# Shaping an antibody against a bacterial monooxygenase

The target is an antibiotic biosynthesis monooxygenase from an Anaerolineales bacterium. The site combines helices, loops and neighbouring strands, with many hydrophobic side chains among polar ones.

Target sequence: MKNKHGGNVSATTIKRIGTMTAQPDKGDELAAFAREIIMPALQMAEGCLSCELLRSQSDPNTIMIIEHWTSEAHHQASVKHIRPEDIQRVMGLLAGAPAGDYYHSLTLFQADHAE

Starting antibody Fv: VH: QVQLQESGPGLVKPSETLSLTCTVSGGSISSGGYNWGWIRQPPGKGLEWIGSISNSGNTNYNPSLKSRVTISVDTSKNQFSLKMNSMTAADTAVYYCARYGQSIEIDGYYMYVSYIDYWGQGTLVTVSS VL: QSALTQPPSVSGAPGQRVAISCTGSSADVGAGWFVHWYQQLPRTAPKLLIYGNDQRPSGVPDRFSGSQSGTSASLVITGLQPEDEADYFCQSLLFFVEIEVFGTGTKVTVL

In silico complex, binder last:
């Protein structure tokens, strides 16, 4: 469970938000690939502070990954933790180019659980 | 059949902004299925990718240039553009626009890829006082 | 910034076979191993020569072929002709981060 005071949120850390869209009828395969291959690879990667995998409610063929990194360079280096055959597999699932960008965190709020 | 043509100034002063436009003929940016990009080549040197844009405006940039580069698309004019701020002598190069193919078919399966199927002729940009 | 490594030059007599390697680390070429090749004749723009590791666009002679294995790709020119004297560049996508990477370039000289 995360400490209420959390780790120090540094202005030098970065968020990566990326999306991928599957070919028709391959949304479940893409989601499973992300859960089973991408997320463990990111968890092993140096500089990965947190990661969340999301699936679009309005378009189940689209997933989003929200990542928190020590630096952009750490994110860019993380692909080495995904085997070439797994990269080839996901390229056969995608409808087109993944999209994404880096974001500086301006504000972070975590509510107390007062239930 | 598809042709790409760069246009813009051949001479830029240090610290100024480069602005280049690529005009696409024989094909349509709005139809999708392609990314549109910029590459440069310093005289006698290799090729350096600058960035790319989709017909819907999604961009990707070379991390070493990202802080000073903006790529944009105008589908109504069938054009896409490069702006690069804070030019220095190290930015002197031939600048190419390019079209990126985004898929191939292997054994009946479509695969996402990214390769350049058409290049512009290139335009030399010199950064000099 | 990452680059794909190519030999600076290779040479051959007319009719001979030359091969050009394109090599990256797993981090640099982790993009599922689709490597593309471009030919740049003197004072001209590059043009697509091979895409998807081994596919030739229409109009490219069959003496040009490509292959990929492990962390390396290869362009082979058989039956070398004087007009093949050019610079050759490989290119790949660093998947996941969507960074395009070019090789360092190889000058082919026909003796």
């Amino acid at each position: 469970m995360k400490n209420k005071h959390g780790g120090n949120v540094s202005a030098t850390t970065i968020k990566r938000i990326g999306t991928m869209t599957a070919q028709p009828d391959k949304g479940d395969e893409l989601a499973a690939f992300a859960r089973e291959i991408i997320m463990p690879a990111l968890q092993m990667a140096e500089g990965c502070l947190s990661c969340e995998l999301l699936r679009s409610q309005s378009d189940p063929n689209t997933i989003m990954i929200i990542e928190h990194w020590t630096s952009e360079a750490h994110h860019q280096a993380s692909v080495k933790h995904i085997r070439p055959e797994d990269i080839q597999r996901v390229m056969g699932l995608l409808a087109g180019a993944p999209a994404g960008d880096y974001y500086h965190s301006l504000t972070l709020f975590q509510a107390d659980h007062a239930e | 059949q598809v042709q790409l043509q760069e246009s813009g100034p051949g001479l830029v002063k240090p610290s100024e902004t480069l602005s280049l436009t690529c005009t696409v003929s024989g094909g349509s940016i709005s139809s999708g299925g392609y990314n549109w990009g910029w590459i440069r080549q310093p005289p006698g040197k290799g090729l350096e990718w600058i960035g790319s844009i989709s017909n819907s405006g999604n961009t990707n940039y070379n991390p070493s240039l990202k802080s000073r580069v903006t790529i944009s698309v105008d589908t109504s004019k069938n054009q896409f553009s490069l702006k690069m701020n804070s030019m220095t002598a190290a930015d002197t190069a031939v600048y190419y626009c390019a079209r990126y193919g985004q898929s191939i078919e292997i054994d009946g399966y479509y695969m996402y890829v990214s390769y350049i199927d058409y290049w512009g002729q290139g335009t030399l940009v010199t950064v000099s006082s | 910034q990452s680059a794909l490594t190519q030999p600076p030059s290779v040479s051959g007599a007319p009719g001979q076979r030359v091969a050009i390697s394109c090599t990256g680390s797993s981090a640099d070429v982790g993009a599922g191993w689709f490597v593309h090749w471009y030919q740049q004749l003197p004072r001209t723009a590059p043009k697509l020569l091979i895409y998807g590791n081994d596919q030739r666009p229409s109009g490219v002679p069959d003496r040009f072929s490509g292959s990929q294995s492990g962390t390396s790709a290869s362009l082979v020119i058989t039956g070398l002709q004087p007009e093949d004297e050019a610079d050759y560049f490989c290119q790949s996508l660093l998947f996941f981060v969507e960074i395009e990477v070019f090789g360092t370039g190889t000058k082919v000289t026909v003796l």

All structures and binding effects here are computed predictions, not experimental findings. Residues are numbered sequentially along each chain, not by an antibody scheme.

The starting antibody meets the target mainly through CDR-H3 and CDR-L3, the third binding loop of each chain. Each trial is compared with the working design, the best one so far.

## 1. Heavy-chain 111 and light-chain 95

What happens on mutating heavy-chain methionine 111 to phenylalanine in CDR-H3 and light-chain phenylalanine 95 to leucine in CDR-L3?

Prediction: The pair scores above the start and becomes the working design. Phe111 keeps target Met91 and Gly92 but leaves Gln88, which light-chain Phe34 picks up. Leu95 retains target Ile87, Met91, Leu94 and Pro98, losing Val90. Both positions stay hydrophobic, so improved fit may explain the gain, though neither mutation is tested alone.

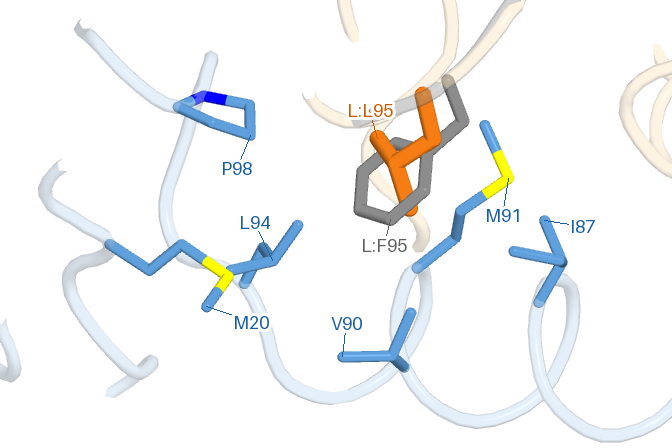
Light-chain phenylalanine 95 (gray) to leucine (orange), with target residues including Ile87, Met91, Leu94 and Pro98 in blue. Each close-up shows one of several predicted models, with close polar atoms joined by dashes; the description keeps to bonds found in a majority of the models.

## 2. Heavy-chain 111 and light-chain 99

How does the design fare with heavy-chain phenylalanine 111 to threonine and light-chain isoleucine 99 to threonine in CDR-L3?

Prediction: It is predicted to bind more weakly, so neither mutation is kept. Thr111 holds target Met91 but loses Gly92, and Thr99 gives up a faint contact with target Gln76. Light-chain Glu98 gains a salt bridge to target Arg16, apparently too little to offset the reduced packing.

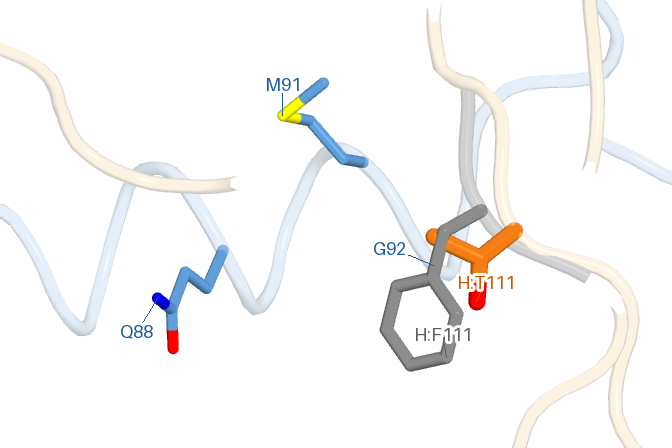
Heavy-chain phenylalanine 111 to threonine, beside target Gln88, Met91 and Gly92.

## 3. Heavy-chain 110 and light-chain 31

What follows from heavy-chain tyrosine 110 to arginine in CDR-H3 and light-chain alanine 31 to phenylalanine in CDR-L1?

Prediction: The pair is predicted to be advantageous and is carried forward. Arg110 preserves the backbone hydrogen bond to target Gln23 and now also packs against it. Phe31 grazes target Pro84 and Ile87, where alanine had no steady contact. Either addition could contribute.

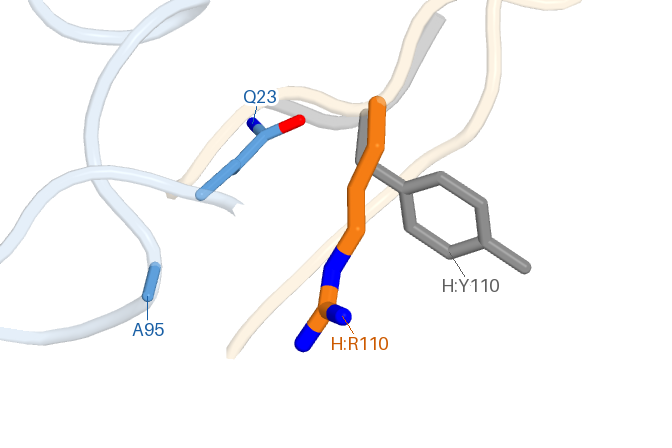
Heavy-chain tyrosine 110 to arginine, with target Gln23 and Ala95.

## 4. Heavy-chain 113 and light-chain 30

What is the effect of heavy-chain valine 113 to isoleucine in CDR-H3 and light-chain glycine 30 to tyrosine in CDR-L1?

Prediction: The variant scores below the working design and is dropped. Either residue at 113 only brushes target Met91. Tyr30 trades glycine's faint contacts with target Val79 and Ile87 for packing against Lys80 and Pro84. However, light-chain Val29 loses target Lys80, and light-chain Gly32 loses its backbone hydrogen bond to target Gln88, suggesting a disturbed loop.

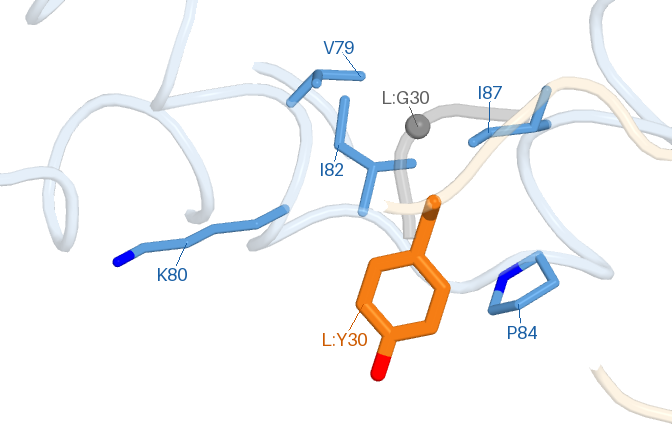
Light-chain glycine 30 to tyrosine, near target Val79, Lys80, Pro84 and Ile87.

## 5. Heavy-chain 111 and light-chain 98

What about heavy-chain phenylalanine 111 to tyrosine with light-chain glutamate 98 to tryptophan in CDR-L3?

Prediction: The pair is predicted to be tolerated, scoring about the same, and the working design stands. Tyr111 keeps target Met91 and Gly92, so either ring seems to fit. Position 98 switches from target Pro98 to Ala97. Heavy-chain Tyr112 loses target Leu94 and Pro98, with no evident net cost.

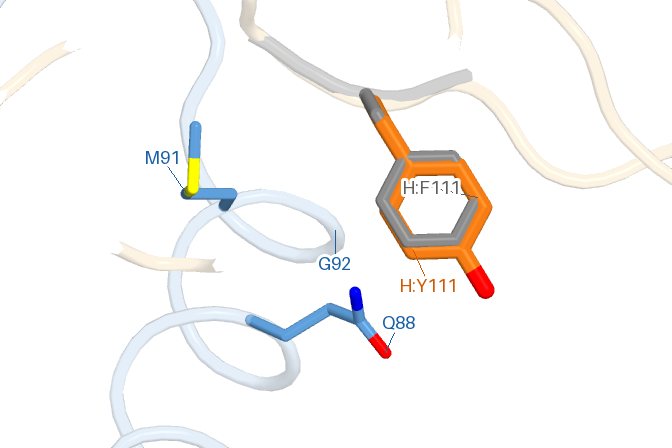
Heavy-chain phenylalanine 111 to tyrosine, beside target Gln88, Met91 and Gly92.

## 6. Light-chain 30 and 97

How does the complex respond to light-chain glycine 30 to leucine and, in CDR-L3, valine 97 to tyrosine?

Prediction: The mutations are predicted to destabilize it and are discarded. Leu30 packs more fully against target Val79 and Ile87. Tyr97 keeps target Gln76, adding a hydrogen bond to its backbone and contact with Val79. Losses elsewhere may outweigh this: light-chain Val29 and Gly32 again release target Lys80 and Gln88, and heavy-chain Tyr112 leaves target Pro98.

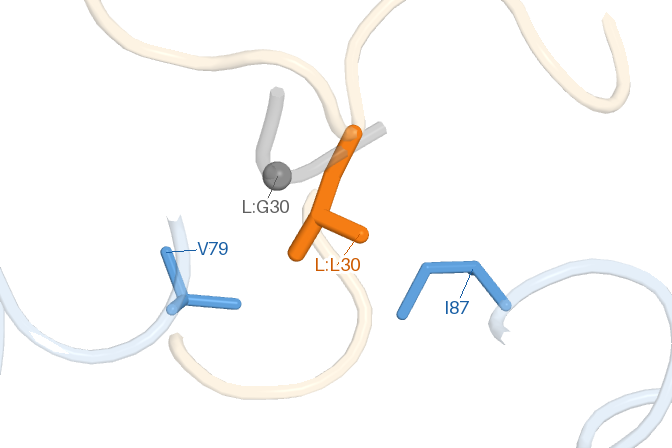
Light-chain glycine 30 to leucine, with target Val79 and Ile87.

## 7. Light-chain 30 and 32

What comes of light-chain glycine 30 to phenylalanine and glycine 32 to tryptophan, both in CDR-L1?

Prediction: Binding is predicted to weaken, and the working design stays. Phe30 lies against target Val79 and Lys80, but Trp32 loses the hydrogen bond to target Gln88 and finds no steady partner. Neighbouring contacts reshuffle. Glycine permits backbone shapes that other residues resist, which this loop may need.

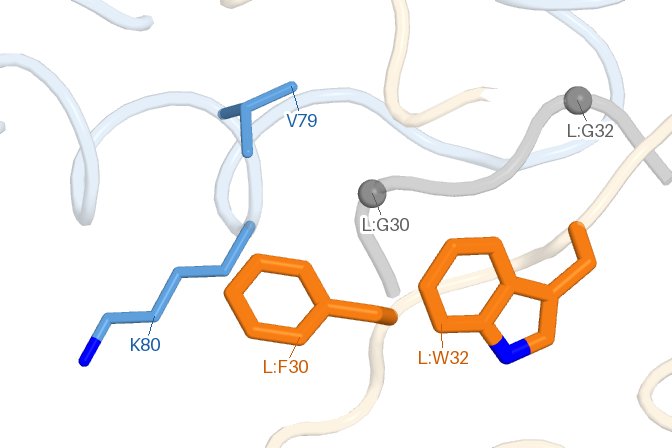
Light-chain glycine 30 to phenylalanine and glycine 32 to tryptophan, with target Val79 and Lys80 and the old binder overlaid on the new pose.

## 8. Heavy-chain 112 and light-chain 98

What results from heavy-chain tyrosine 112 to alanine in CDR-H3 and light-chain glutamate 98 to aspartate?

Prediction: The variant scores far below the working design and is dropped. Ala112 keeps the backbone hydrogen bond with target Met91 and contact with Leu94 and Gly96, but loses Ala97 and Pro98. Asp98 adds a salt bridge to target Arg16, packing against Ala99 and a hydrogen bond to the Gly100 backbone. These gains apparently cannot replace the ring.

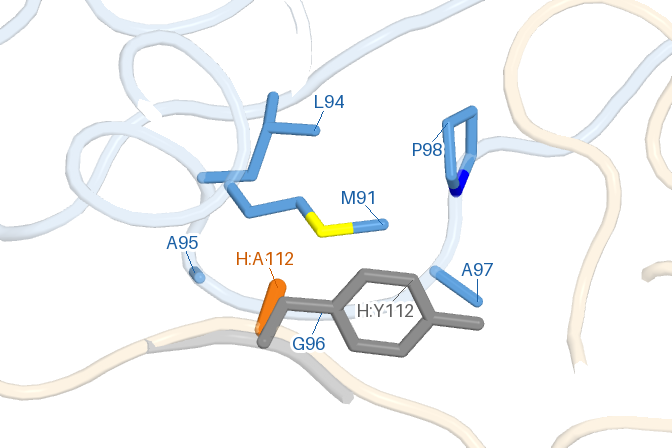
Heavy-chain tyrosine 112 to alanine, with target Met91 and Leu94 through Pro98.

## 9. Heavy-chain 112 and light-chain 29

What do heavy-chain tyrosine 112 to serine and light-chain valine 29 to leucine in CDR-L1 do together?

Prediction: They are predicted to destabilize the complex greatly and are not kept. The binder shifts: Ser112 loses tyrosine's packing, and its backbone bonds with target Ala95 instead of Met91. Leu29 moves from target Lys80 and Pro84 to Val79. Heavy-chain Arg110 and Phe111 also lose contacts, suggesting that the tyrosine helps position CDR-H3.

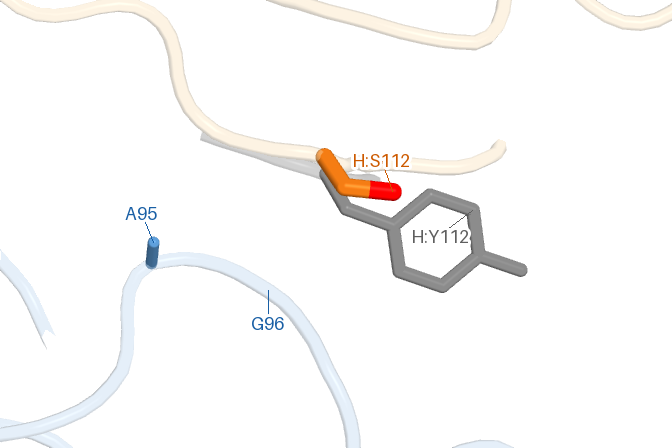
Heavy-chain tyrosine 112 to serine, with target Ala95 and Gly96 and the old binder overlaid on the new pose.

## 10. Heavy-chain 112 and light-chain 98

How do heavy-chain tyrosine 112 to arginine and light-chain glutamate 98 to proline fare?

Prediction: They score far below the working design, which stands. Both original residues touch target Pro98, but the variant cannot be placed reliably, so its contacts are unknown. Arginine's charge may suit this nonpolar patch poorly, and proline may constrain CDR-L3.

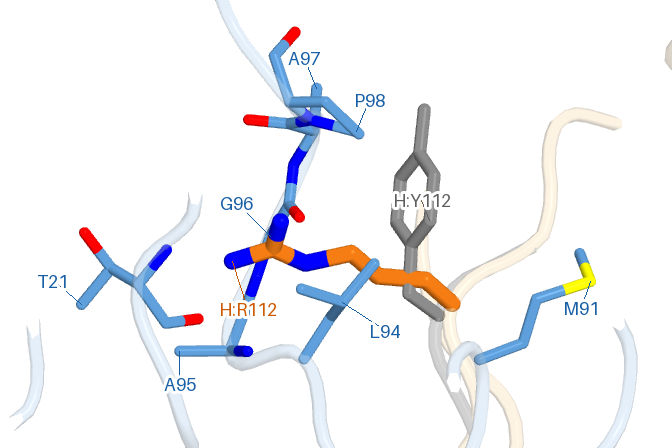
Heavy-chain tyrosine 112 to arginine, overlaid on the earlier pose beside target Met91 and Leu94 through Pro98.

## 11. Heavy-chain 112 and light-chain 96

What if heavy-chain tyrosine 112 to asparagine accompanies light-chain phenylalanine 96 to tyrosine in CDR-L3?

Prediction: The variant is predicted to bind far more weakly and is discarded. Its pose is uncertain. Asn112 lacks the ring that covers the target loop, while Tyr96 brings a hydroxyl to a position nestled among target Met20, Ile38, Val79 and Ile82. Either could be costly.

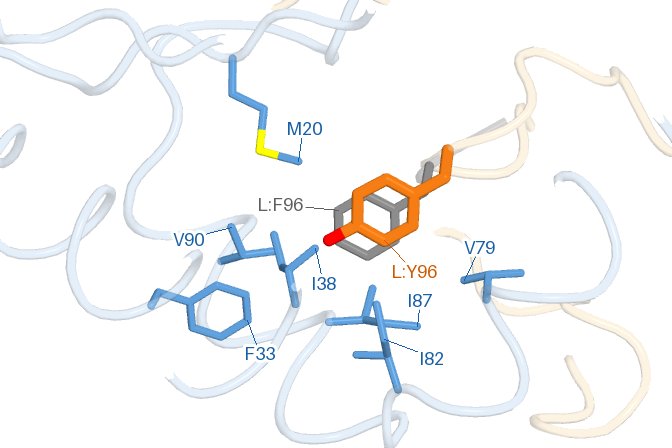
Light-chain phenylalanine 96 to tyrosine, among target residues including Met20, Ile38, Val79 and Ile82.

## 12. Light-chain 32 and 95

What is expected from light-chain glycine 32 to isoleucine and leucine 95 to lysine?

Prediction: The pair is predicted to be severely damaging and is dropped. No dependable pose emerges. Isoleucine may disrupt the backbone hydrogen bond to target Gln88, and lysine may bury a charge where leucine meets target Ile87, Met91, Leu94 and Pro98.

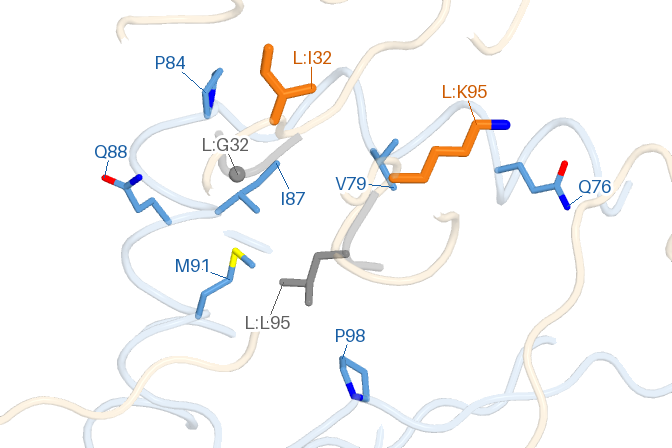
Light-chain leucine 95 to lysine and glycine 32 to isoleucine, overlaid on the earlier pose near target Ile87, Gln88, Met91 and Pro98.

## 13. Heavy-chain 112 and light-chain 95

What happens with heavy-chain tyrosine 112 to arginine and light-chain leucine 95 to phenylalanine?

Prediction: This variant scores far below the working design and is set aside. Its contacts cannot be assigned with confidence. Phe95 fits the hydrophobic patch in the starting design, whereas Arg112 also appears in trial 10, making the arginine the likelier cause.

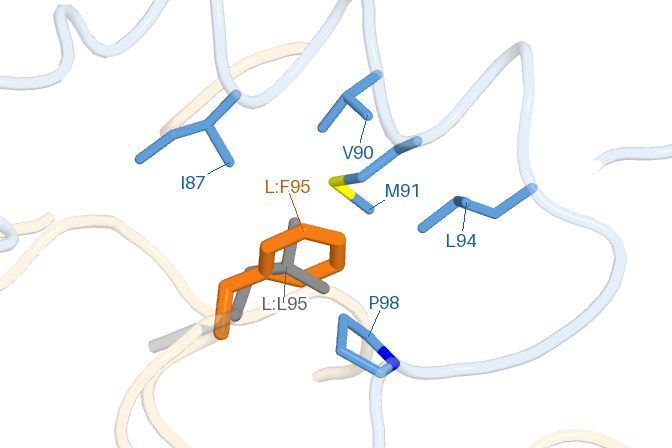
Light-chain leucine 95 to phenylalanine, with target Ile87, Val90, Met91, Leu94 and Pro98.

## 14. Light-chain 30 and 96

Where do light-chain glycine 30 to tyrosine and phenylalanine 96 to methionine leave the design?

Prediction: It is predicted to bind more weakly, so neither is retained. Tyr30 makes no lasting contact. Met96 keeps target Ile38, Val79 and Ile82 but exchanges Met20 for Ile87, while light-chain Leu95 loses target Met91. The altered packing may outweigh a new hydrogen bond from light-chain Glu98 to the target Ala99 backbone.

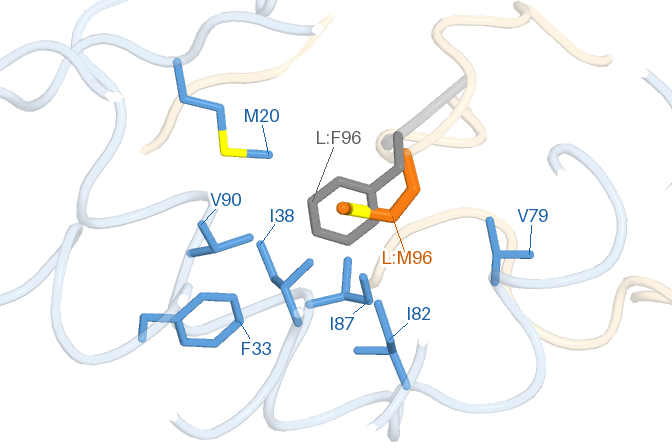
Light-chain phenylalanine 96 to methionine, near target Met20, Ile38, Val79, Ile82 and Ile87.

## 15. Light-chain 97 and 98

What follows from light-chain valine 97 to leucine and glutamate 98 to isoleucine?

Prediction: The pair is predicted to stabilize the complex and joins the working design. Leu97 keeps target Gln76 and reaches Val79, which light-chain Phe96 releases. Ile98 keeps target Pro98 and adds Ala99. Broader nonpolar coverage plausibly helps, though the credit cannot be divided.

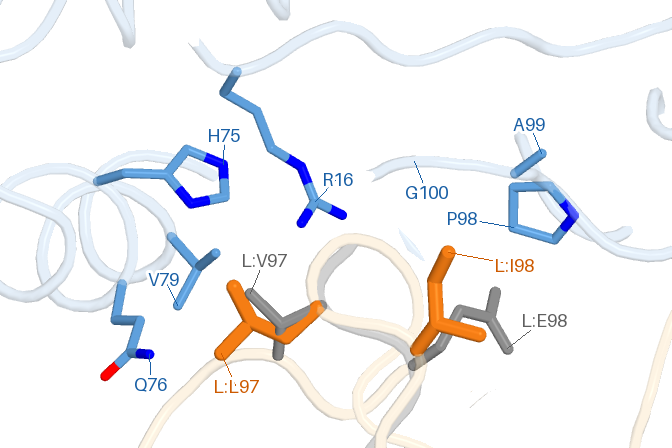
Light-chain glutamate 98 to isoleucine and valine 97 to leucine, near target Gln76, Val79, Pro98 and Ala99.

## 16. Heavy-chain 111 and light-chain 95

What is the effect of heavy-chain phenylalanine 111 to serine and light-chain leucine 95 to threonine?

Prediction: Much weaker binding is predicted, and the working design stays. Ser111 only skims target Met91 and Gly92. Thr95 keeps target Met91 but loses Ile87, Leu94 and Pro98. Small polar side chains probably leave this hydrophobic surface poorly covered.

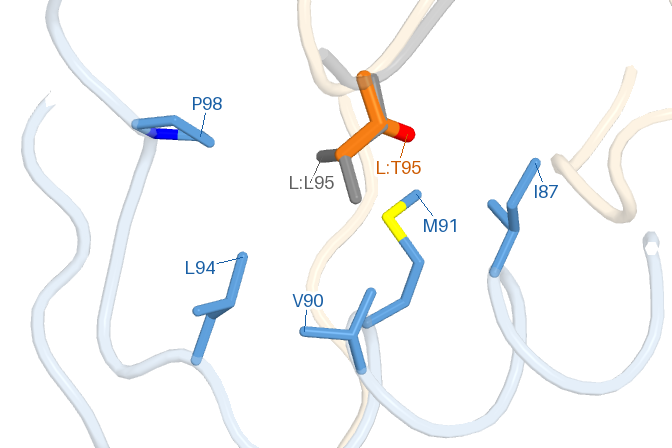
Light-chain leucine 95 to threonine, with target Ile87, Val90, Met91, Leu94 and Pro98.

## 17. Heavy-chain 110 and light-chain 31

How do heavy-chain arginine 110 to asparagine and light-chain phenylalanine 31 to glutamate fare?

Prediction: They score below the working design and are dropped. Arg110 by now packs against target Gln23 and Ala95 and hydrogen-bonds to both, whereas Asn110 keeps only the backbone bond to Gln23. Glu31 loses the faint contact with target Pro84 and Ile87. Backbone hydrogen bonds from light-chain Gly32 and Phe96 to target Gln88 and Arg16 also disappear, so the cost may be spread widely.

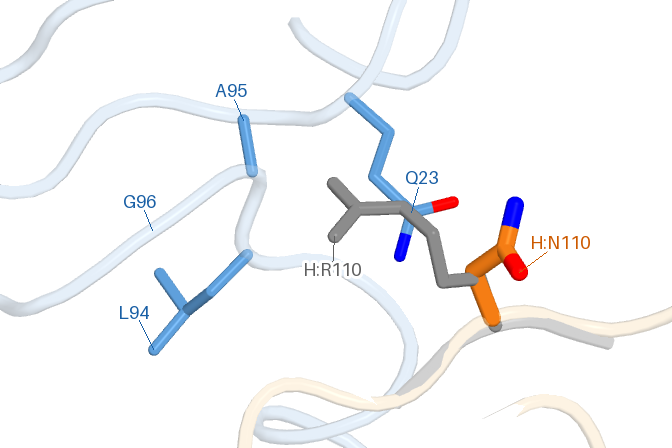
Heavy-chain arginine 110 to asparagine, with target Gln23, Leu94, Ala95 and Gly96.

## The resulting design and what the target favors

The best design comes from trial 15 and also carries the mutations of trials 1 and 3. It scores far above the start, with a confidently predicted interface.

Final sequence: VH: QVQLQESGPGLVKPSETLSLTCTVSGGSISSGGYNWGWIRQPPGKGLEWIGSISNSGNTNYNPSLKSRVTISVDTSKNQFSLKMNSMTAADTAVYYCARYGQSIEIDGYRFYVSYIDYWGQGTLVTVSS VL: QSALTQPPSVSGAPGQRVAISCTGSSADVGFGWFVHWYQQLPRTAPKLLIYGNDQRPSGVPDRFSGSQSGTSASLVITGLQPEDEADYFCQSLLLFLIIEVFGTGTKVTVL

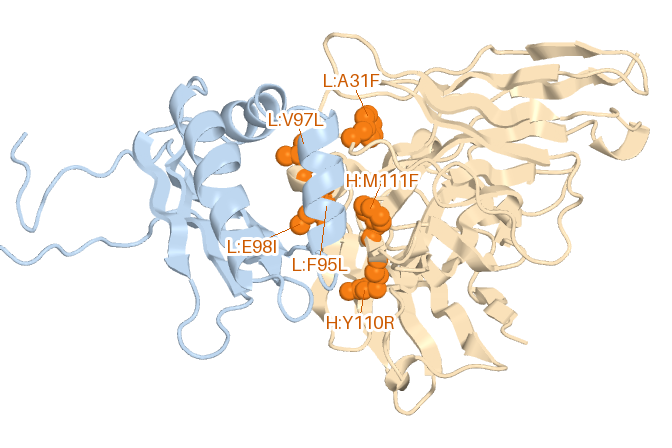
The final complex, with the target pale blue, the binder pale orange and side chains that differ from the start as orange spheres.

Because mutations come in pairs, preferences at single positions are inferences. In the heavy chain, the predictions favor Tyr112 across the target loop from Leu94 to Pro98, an aromatic residue at 111 against target Met91 and Gly92, and Arg110 beside target Gln23 and Ala95. Heavy-chain Lys66, never mutated, supplies a framework salt bridge to target Asp101.

In the light chain, they favor a hydrophobic run: Leu95 against target Ile87 and Met91, Phe96 against target Met20 and Ile38, Leu97 against target Gln76 and Val79, and Ile98 against target Pro98 and Ala99. In CDR-L1 they favor glycines on either side of Phe31, preserving the backbone hydrogen bond to target Gln88.

The predictions disfavor removing the ring at heavy-chain 112, small polar residues at heavy-chain 111, polar or charged residues at light-chain 95, and bulk at light-chain 30 or 32. New polar contacts do not rescue the variants that give up central hydrophobic packing.